Interviewer: Which two proteins are we discussing?

Designer: The target is a CPXCG motif-containing cysteine-rich protein from Oceanospirillales, possibly a single domain of it. The binder is a nanobody. Residues are numbered sequentially along each chain shown, not by an antibody scheme.

Target sequence: MASVEGTLISCPNCGEMISILVDTSEAGEPYVEDCQVCCRPIRMTAVCDDMGHLLHVEVSSEDESY

Starting binder sequence: EVQLVESGGGLVQAGGSLRLSCAASGFPVRLNMMTWYRQAPGKEREWVAAIKSDGTPKYADSVKGRFTISRDNSKNTVYLQMNSLKPEDTAVYYCNVRLPSPSVRGIAYWGQGTQVTVSS

Co-folded model of the target and the binder:
Amino acid sequence: MASVEGTLISCPNCGEMISILVDTSEAGEPYVEDCQVCCRPIRMTAVCDDMGHLLHVEVSSEDESY
Amino acid sequence: EVQLVESGGGLVQAGGSLRLSCAASGFPVRLNMMTWYRQAPGKEREWVAAIKSDGTPKYADSVKGRFTISRDNSKNTVYLQMNSLKPEDTAVYYCNVRLPSPSVRGIAYWGQGTQVTVSS
């Protein structure tokens, strides 16, 4: 069952804190969302514990290919 | 079916201008953020400019002041006016939209790209 959690991240491009929704059932799989403030892409990877709880979201800028 | 078709690329001398178009179908441009990317040979794809659904433009520092993103909602089309072109602007330019899906993750759609070549 998918688990959707809300969390805050700092956009790696503009530095603004933005609220995002994370599907913890797909933890470890990188995906891309656009920053609501600066419009630049953010590559995200959810990191969960052994129980499936969200620990944090790893973010990086702009590289949709890698 | 969602489609994005870029046009308007070509060969131009440094200092020249080009206007790119992105004709969209399958979704309304007015309701979605639209983005231009570019990719030079041997380089990673680079974010260039976006226009938010409210019409607010955003630009990469490397193009700010030279490029203008705009749209015509009645033609469902996005434009990129490129002035003061430099050889460094040489790339394939892509139009992009990320549309909502039933999951929390959006789906990205891309056009085929249009080649821009700036000679010195």

Interviewer: Where does the binder sit?

Designer: Mostly along target strands at 31 to 35 and 39 to 41, and on the loops beside them. This surface is rich in acids: D23, E26, E33 and D34. In the binder's CDR3, R98 forms a salt bridge with target D34, R105 forms one with target E26, the backbone of G106 hydrogen-bonds to target E33, and V104 rests against target V4, L21 and D23. Around target C39 gather M33 from CDR1, A50, K52 and K58 from CDR2, and W47 from the framework. Framework Y37 meets target P41.

Interviewer: How solid is all this?

Designer: A structure prediction model is the source of everything said here about structure and binding; no laboratory test stands behind any of it.

Interviewer: The first design makes two CDR3 edits to the starting binder, R98V and R105Y. Should I expect them to boost binding?

Designer: No, expect a large decline, according to the prediction. R98 and R105 each pair with an acid, target D34 and E26. V98 and Y105 carry no charge, so both salt bridges go, and the model no longer settles on a reliable placement. Lost charge pairing is a plausible reason, but the two edits came together, so neither can be blamed alone. The starting binder remains the template.

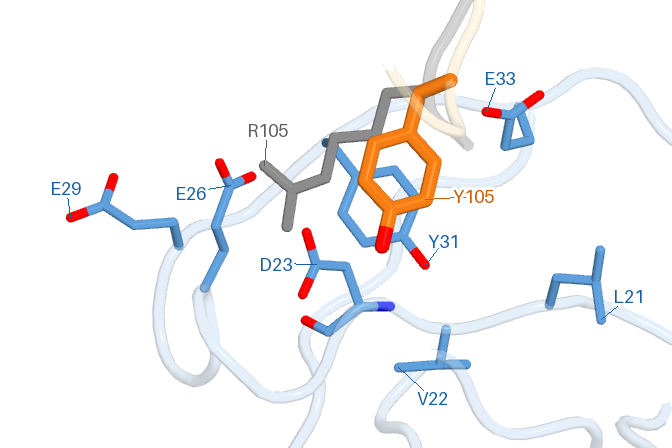
R105Y laid onto the earlier design's pose, with the old side chain gray, the new one orange and target residues blue, including E26, Y31 and E33. Dashes in these pictures mark polar contacts in a single prediction; the text counts only contacts that most of the models share.

Interviewer: Next is K52Y, in CDR2. Does it improve complementarity at the interface with the target?

Designer: No, predicted binding worsens. The K52 side chain hydrogen-bonds to the backbone of target Q36 and V37 and lies against C39. Y52 gives that up: the binder settles in a different pose, where the new ring touches target T7 instead. A bulky aromatic ring may simply fit poorly where a slim lysine sat. The template keeps K52.

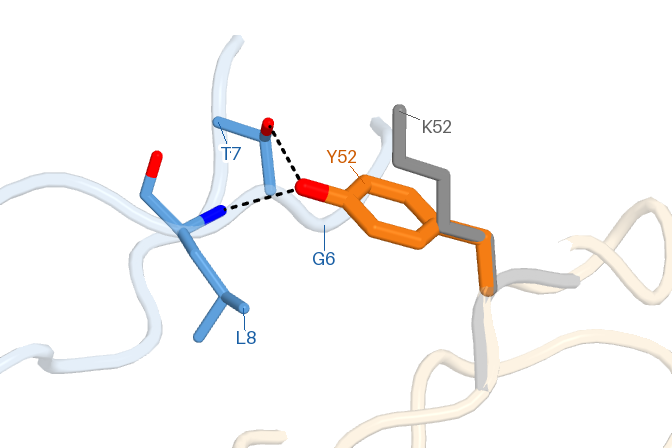
K52Y, with the old binder laid onto the new pose, near target residues G6, T7 and L8.

Interviewer: K58T is also in CDR2. Does the binder bind the target better with it?

Designer: No, worse, by the model's estimate. K58 reaches target C39, whereas T58 leaves the model without a placement it can trust. Threonine is shorter and has no charge, so it may not replace what lysine offers here. The edit is dropped.

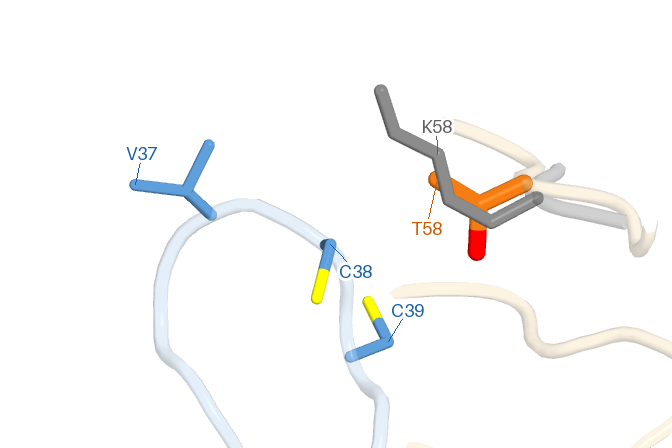
K58T, with target residues V37, C38 and C39.

Interviewer: Back to position 52, now with K52Q. Will the target be bound less tightly?

Designer: No, about equally tightly, as predicted. That is puzzling, because the pose changes again and Q52 has no lasting contact with the target, so the hydrogen bonds to Q36 and V37 are gone. The contacts don't explain why the design holds level. With no gain to carry forward, the template is still the starting binder.

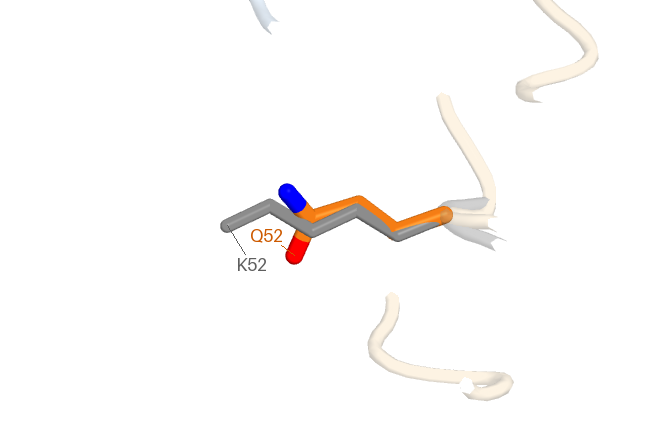
K52Q, with the old binder laid onto the new pose and no target residue close enough to be drawn.

Interviewer: In CDR1, M33Q swaps a greasy side chain for a polar one. Real talk, is it bad news for binding?

Designer: No, it's neutral news in the prediction. M33 makes only nonpolar-style contact, resting on target D34 and C39. Q33 stays against C39 and adds side-chain hydrogen bonds to D34 and to the backbone of C39. Glutamine's polarity suits those partners, but the gain may be offset by the loss of methionine's packing on D34. M33 stays in the template.

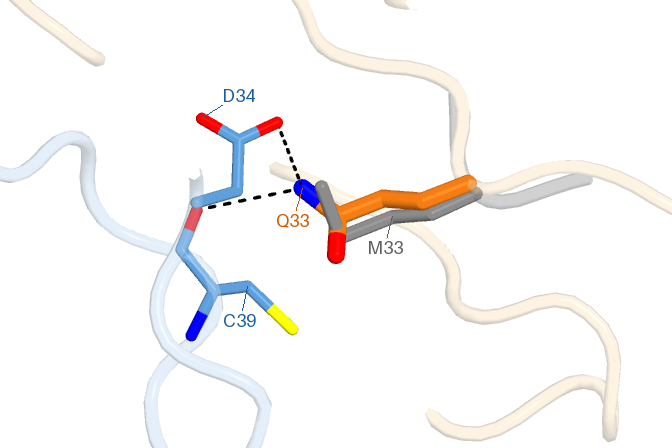
M33Q beside target residues D34 and C39.

Interviewer: This design changes both CDR3 arginines again, with R98Q and R105N. Is the variant a stronger or weaker binder than the template?

Designer: Weaker, and by a wide margin, in the model's ranking. Q98 and N105 are polar but uncharged, so the salt bridges to target D34 and E26 disappear, and no dependable pose emerges. Polarity alone apparently doesn't stand in for the positive charges. As before, a paired change can't say which arginine matters more. Both arginines stay.

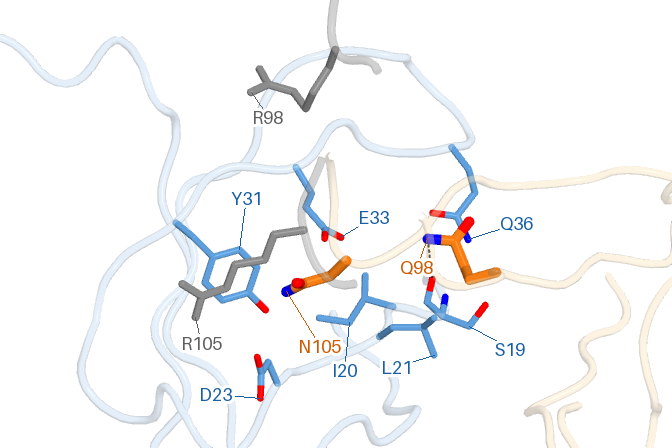
R98Q and R105N, with target residues including D23, Y31 and E33.

Interviewer: G106R gives the neighboring CDR3 position a long, charged side chain. Should I expect it to boost binding?

Designer: Yes, a boost is predicted. The contacts only partly account for it: G106 has a backbone hydrogen bond to target E33, while R106 merely grazes that residue. A positive charge near acidic E33 could still help, though that is an inference. G106R is carried forward, so the template now has R106.

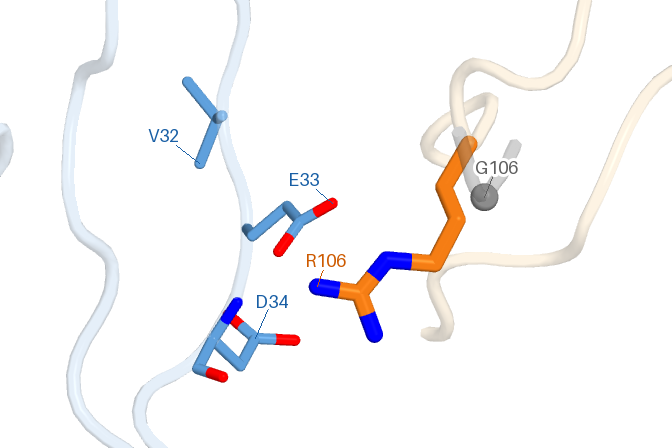
G106R, with target residues V32, E33 and D34.

Interviewer: On that new template, K58V returns to CDR2. Does it improve complementarity at the interface with the target?

Designer: No, predicted binding worsens greatly. K58 lies against target C39; with V58, the model can't place the binder reliably. Valine, like the threonine tried earlier, is short and uncharged, which may be the trouble. K58 is retained.

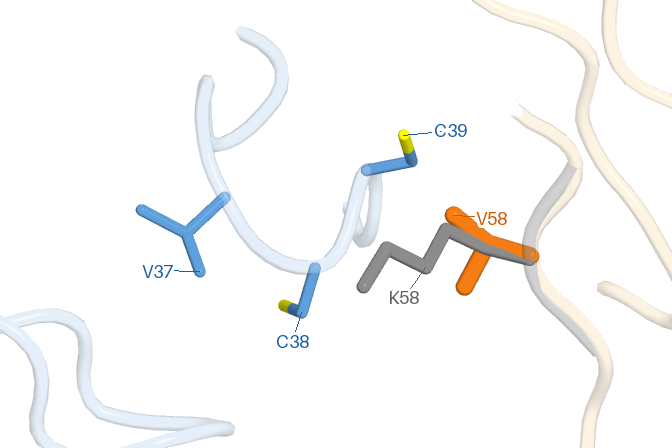
K58V laid onto the earlier design's pose, near target residues V37, C38 and C39.

Interviewer: K58Q keeps more of lysine's length. Does the binder bind the target better with it?

Designer: No, far worse, the model suggests. The pose shifts, and Q58 touches target L8 rather than C39. Elsewhere, V104 loses its contact with target D23, and R105 no longer rests against E26. Since T, V and Q all lack lysine's positive charge, that charge may be what the position needs, although the contact with C39 doesn't show why. The template is unchanged.

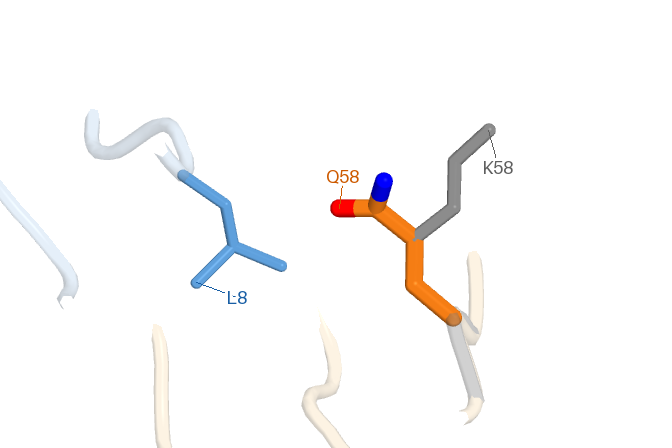
K58Q, with the old binder laid onto the new pose, near target residue L8.

Interviewer: Now M33Q comes back, together with S101G in CDR3. Will the target be bound less tightly?

Designer: No, more tightly, in the prediction. Q33 hydrogen-bonds through its side chain to target D34 and to the backbone of C39, and this time rests against both residues. Neither S101 nor G101 has a lasting target contact. The polar match at Q33 is a reasonable explanation, but M33Q alone was level on the earlier template, so the credit can't be divided between the two edits. Both enter the template, alongside R106.

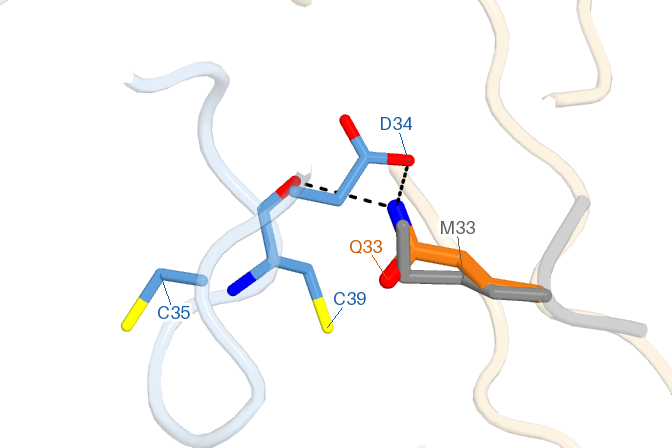
M33Q, with target residues D34, C35 and C39.

Interviewer: P102Y puts a large aromatic residue in CDR3. Real talk, is that bad news for binding?

Designer: No, it's neutral: predicted binding stays about the same. Neither P102 nor Y102 keeps any lasting contact with the target. The likely reason is that the side chain sits away from the interface, so its size and aromaticity have little to act on. P102 stays.

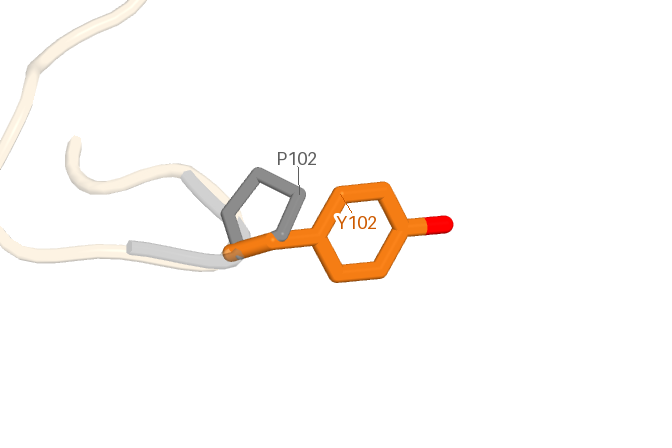
P102Y, with no target residue close enough to be drawn.

Interviewer: I107T, later in the same loop, trades a greasy residue for a smaller polar one. Is this variant a stronger or weaker binder than the template?

Designer: Neither; the model puts it about on par. I107 has no steady partner on the target, and T107 doesn't find one. With nothing to gain or lose there, a flat result is unsurprising. The template keeps I107.

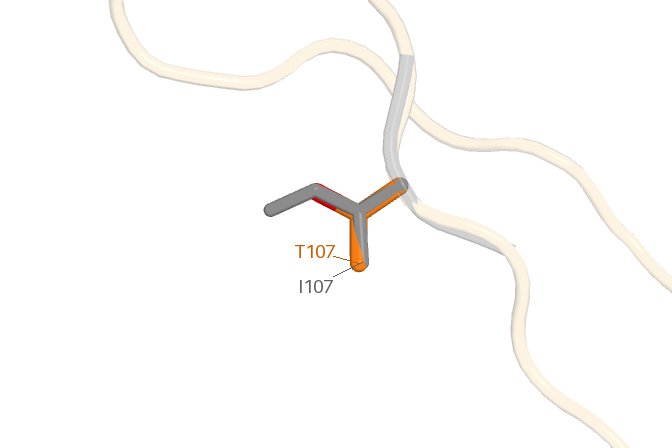
I107T, with no target residue close enough to be drawn.

Interviewer: R106H revisits the position beside R105. Should I expect it to boost binding?

Designer: Yes, a further boost is predicted. R106 only skims target E33. H106 lies against it and hydrogen-bonds to it through both backbone and side chain, while nearby V104 gains contact with target V22. Histidine's polar ring seems to suit E33 better than arginine's longer chain. H106 replaces R106 in the template, joining Q33 and G101.

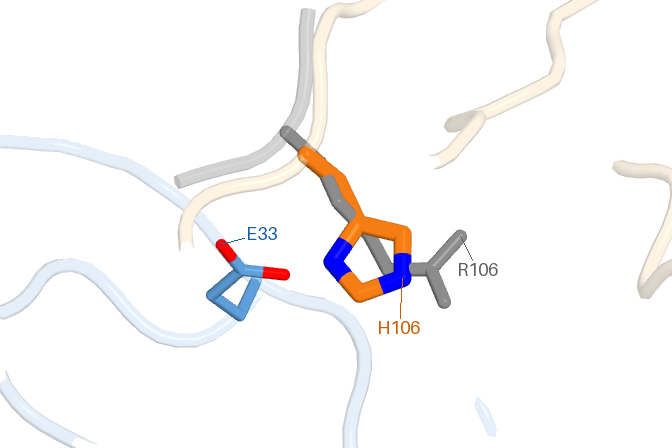
R106H beside target residue E33.

Interviewer: R105N now changes that arginine on its own. Does it improve complementarity at the interface with the target?

Designer: No, predicted binding worsens severely. In this template, R105 forms a salt bridge with target E26, rests on E26 and Y31, and hydrogen-bonds through its side chain to the backbone of E26 and E29. N105 leaves no trustworthy pose. It is shorter and uncharged, so it probably can't replace that network. This design isolates R105: losing it is enough for a steep predicted drop. R105 stays.

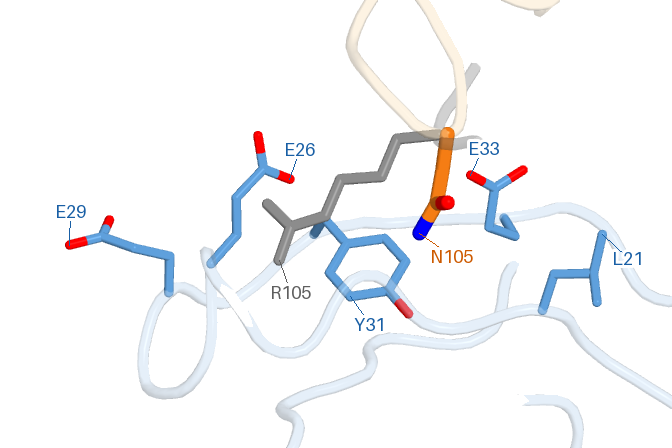
R105N laid onto the earlier design's pose, with target residues including E26, E29 and Y31.

Interviewer: S103T adds a little bulk in CDR3. Does the binder bind the target better with it?

Designer: No, about the same, by prediction. S103 has only a glancing contact with target D23, and T103 has equally faint ones with D23 and E26. The two side chains are similar in size and polarity, which fits the level result. S103 remains.

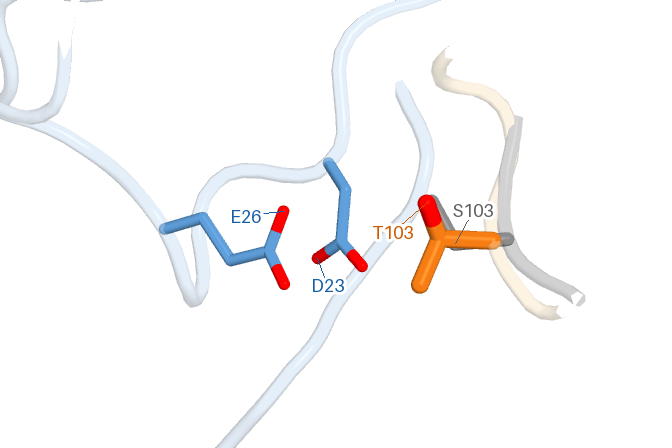
S103T, with target residues D23 and E26.

Interviewer: A50E places an acid in CDR2. Will the target be bound less tightly?

Designer: Yes, much less tightly, the model predicts. A50 is small and lies against target C39. With E50 the model has no reliable pose, perhaps because a larger, negatively charged side chain doesn't fit there. A50 stays, and the template stands.

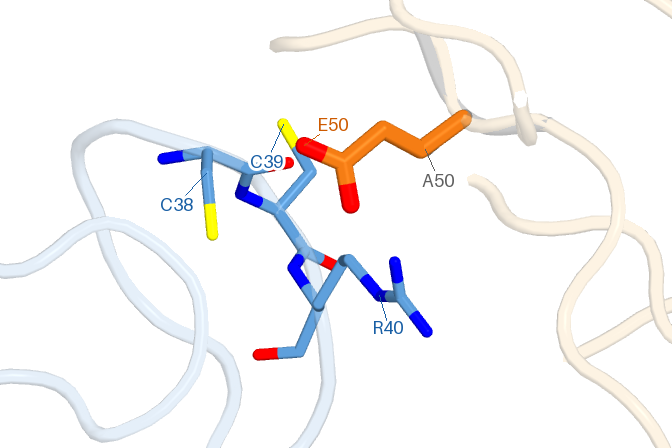
A50E laid onto the earlier design's pose, with target residues C38, C39 and R40.

Interviewer: Which design comes out on top overall?

Designer: The one that set the last template, with M33Q, S101G and, counted from the start, G106H. It is predicted to bind far better than the starting binder.

Final binder sequence: EVQLVESGGGLVQAGGSLRLSCAASGFPVRLNQMTWYRQAPGKEREWVAAIKSDGTPKYADSVKGRFTISRDNSKNTVYLQMNSLKPEDTAVYYCNVRLPGPSVRHIAYWGQGTQVTVSS

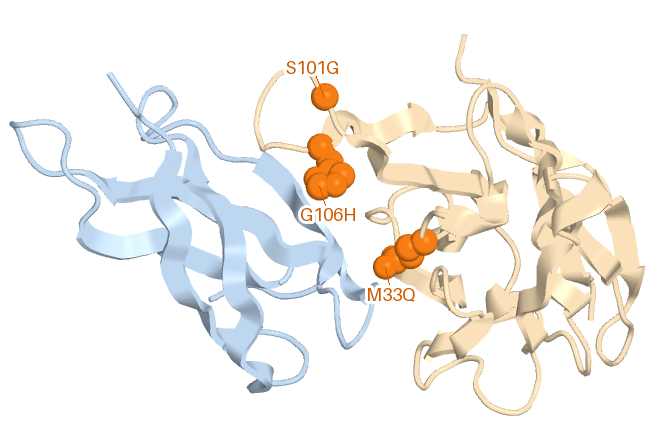
The whole final complex, with the target pale blue, the binder pale orange and the side chains that differ from the start as orange spheres.

Interviewer: So what does this target want from a binder?

Designer: The predictions favor positive charge facing its acids. R105 is the clearest case, serving E26, E29 and Y31, and neutral replacements there are best avoided. R98, paired with D34, looks worth keeping too, but it was only ever changed along with R105, so its own weight is unknown.

At 106, facing E33, histidine is favored over arginine, and arginine over glycine. At 33, a polar glutamine suits D34 and the backbone of C39, though its predicted gain appeared only alongside S101G.

Around C39, the predictions favor a small residue at 50, not a large acid, and lysine at 58, where T, V and Q all fared worse. At 52, lysine is a sound choice and a bulky tyrosine is not, while glutamine's level result leaves the need for lysine in doubt. V104, W47 and Y37 also line the interface, with nonpolar or aromatic side chains, but no edit tests them.

Positions 102, 103 and 107 have little or no contact with the target, and the single edits tried there barely matter in the predictions. Effort is better spent where side chains meet the acids and C39.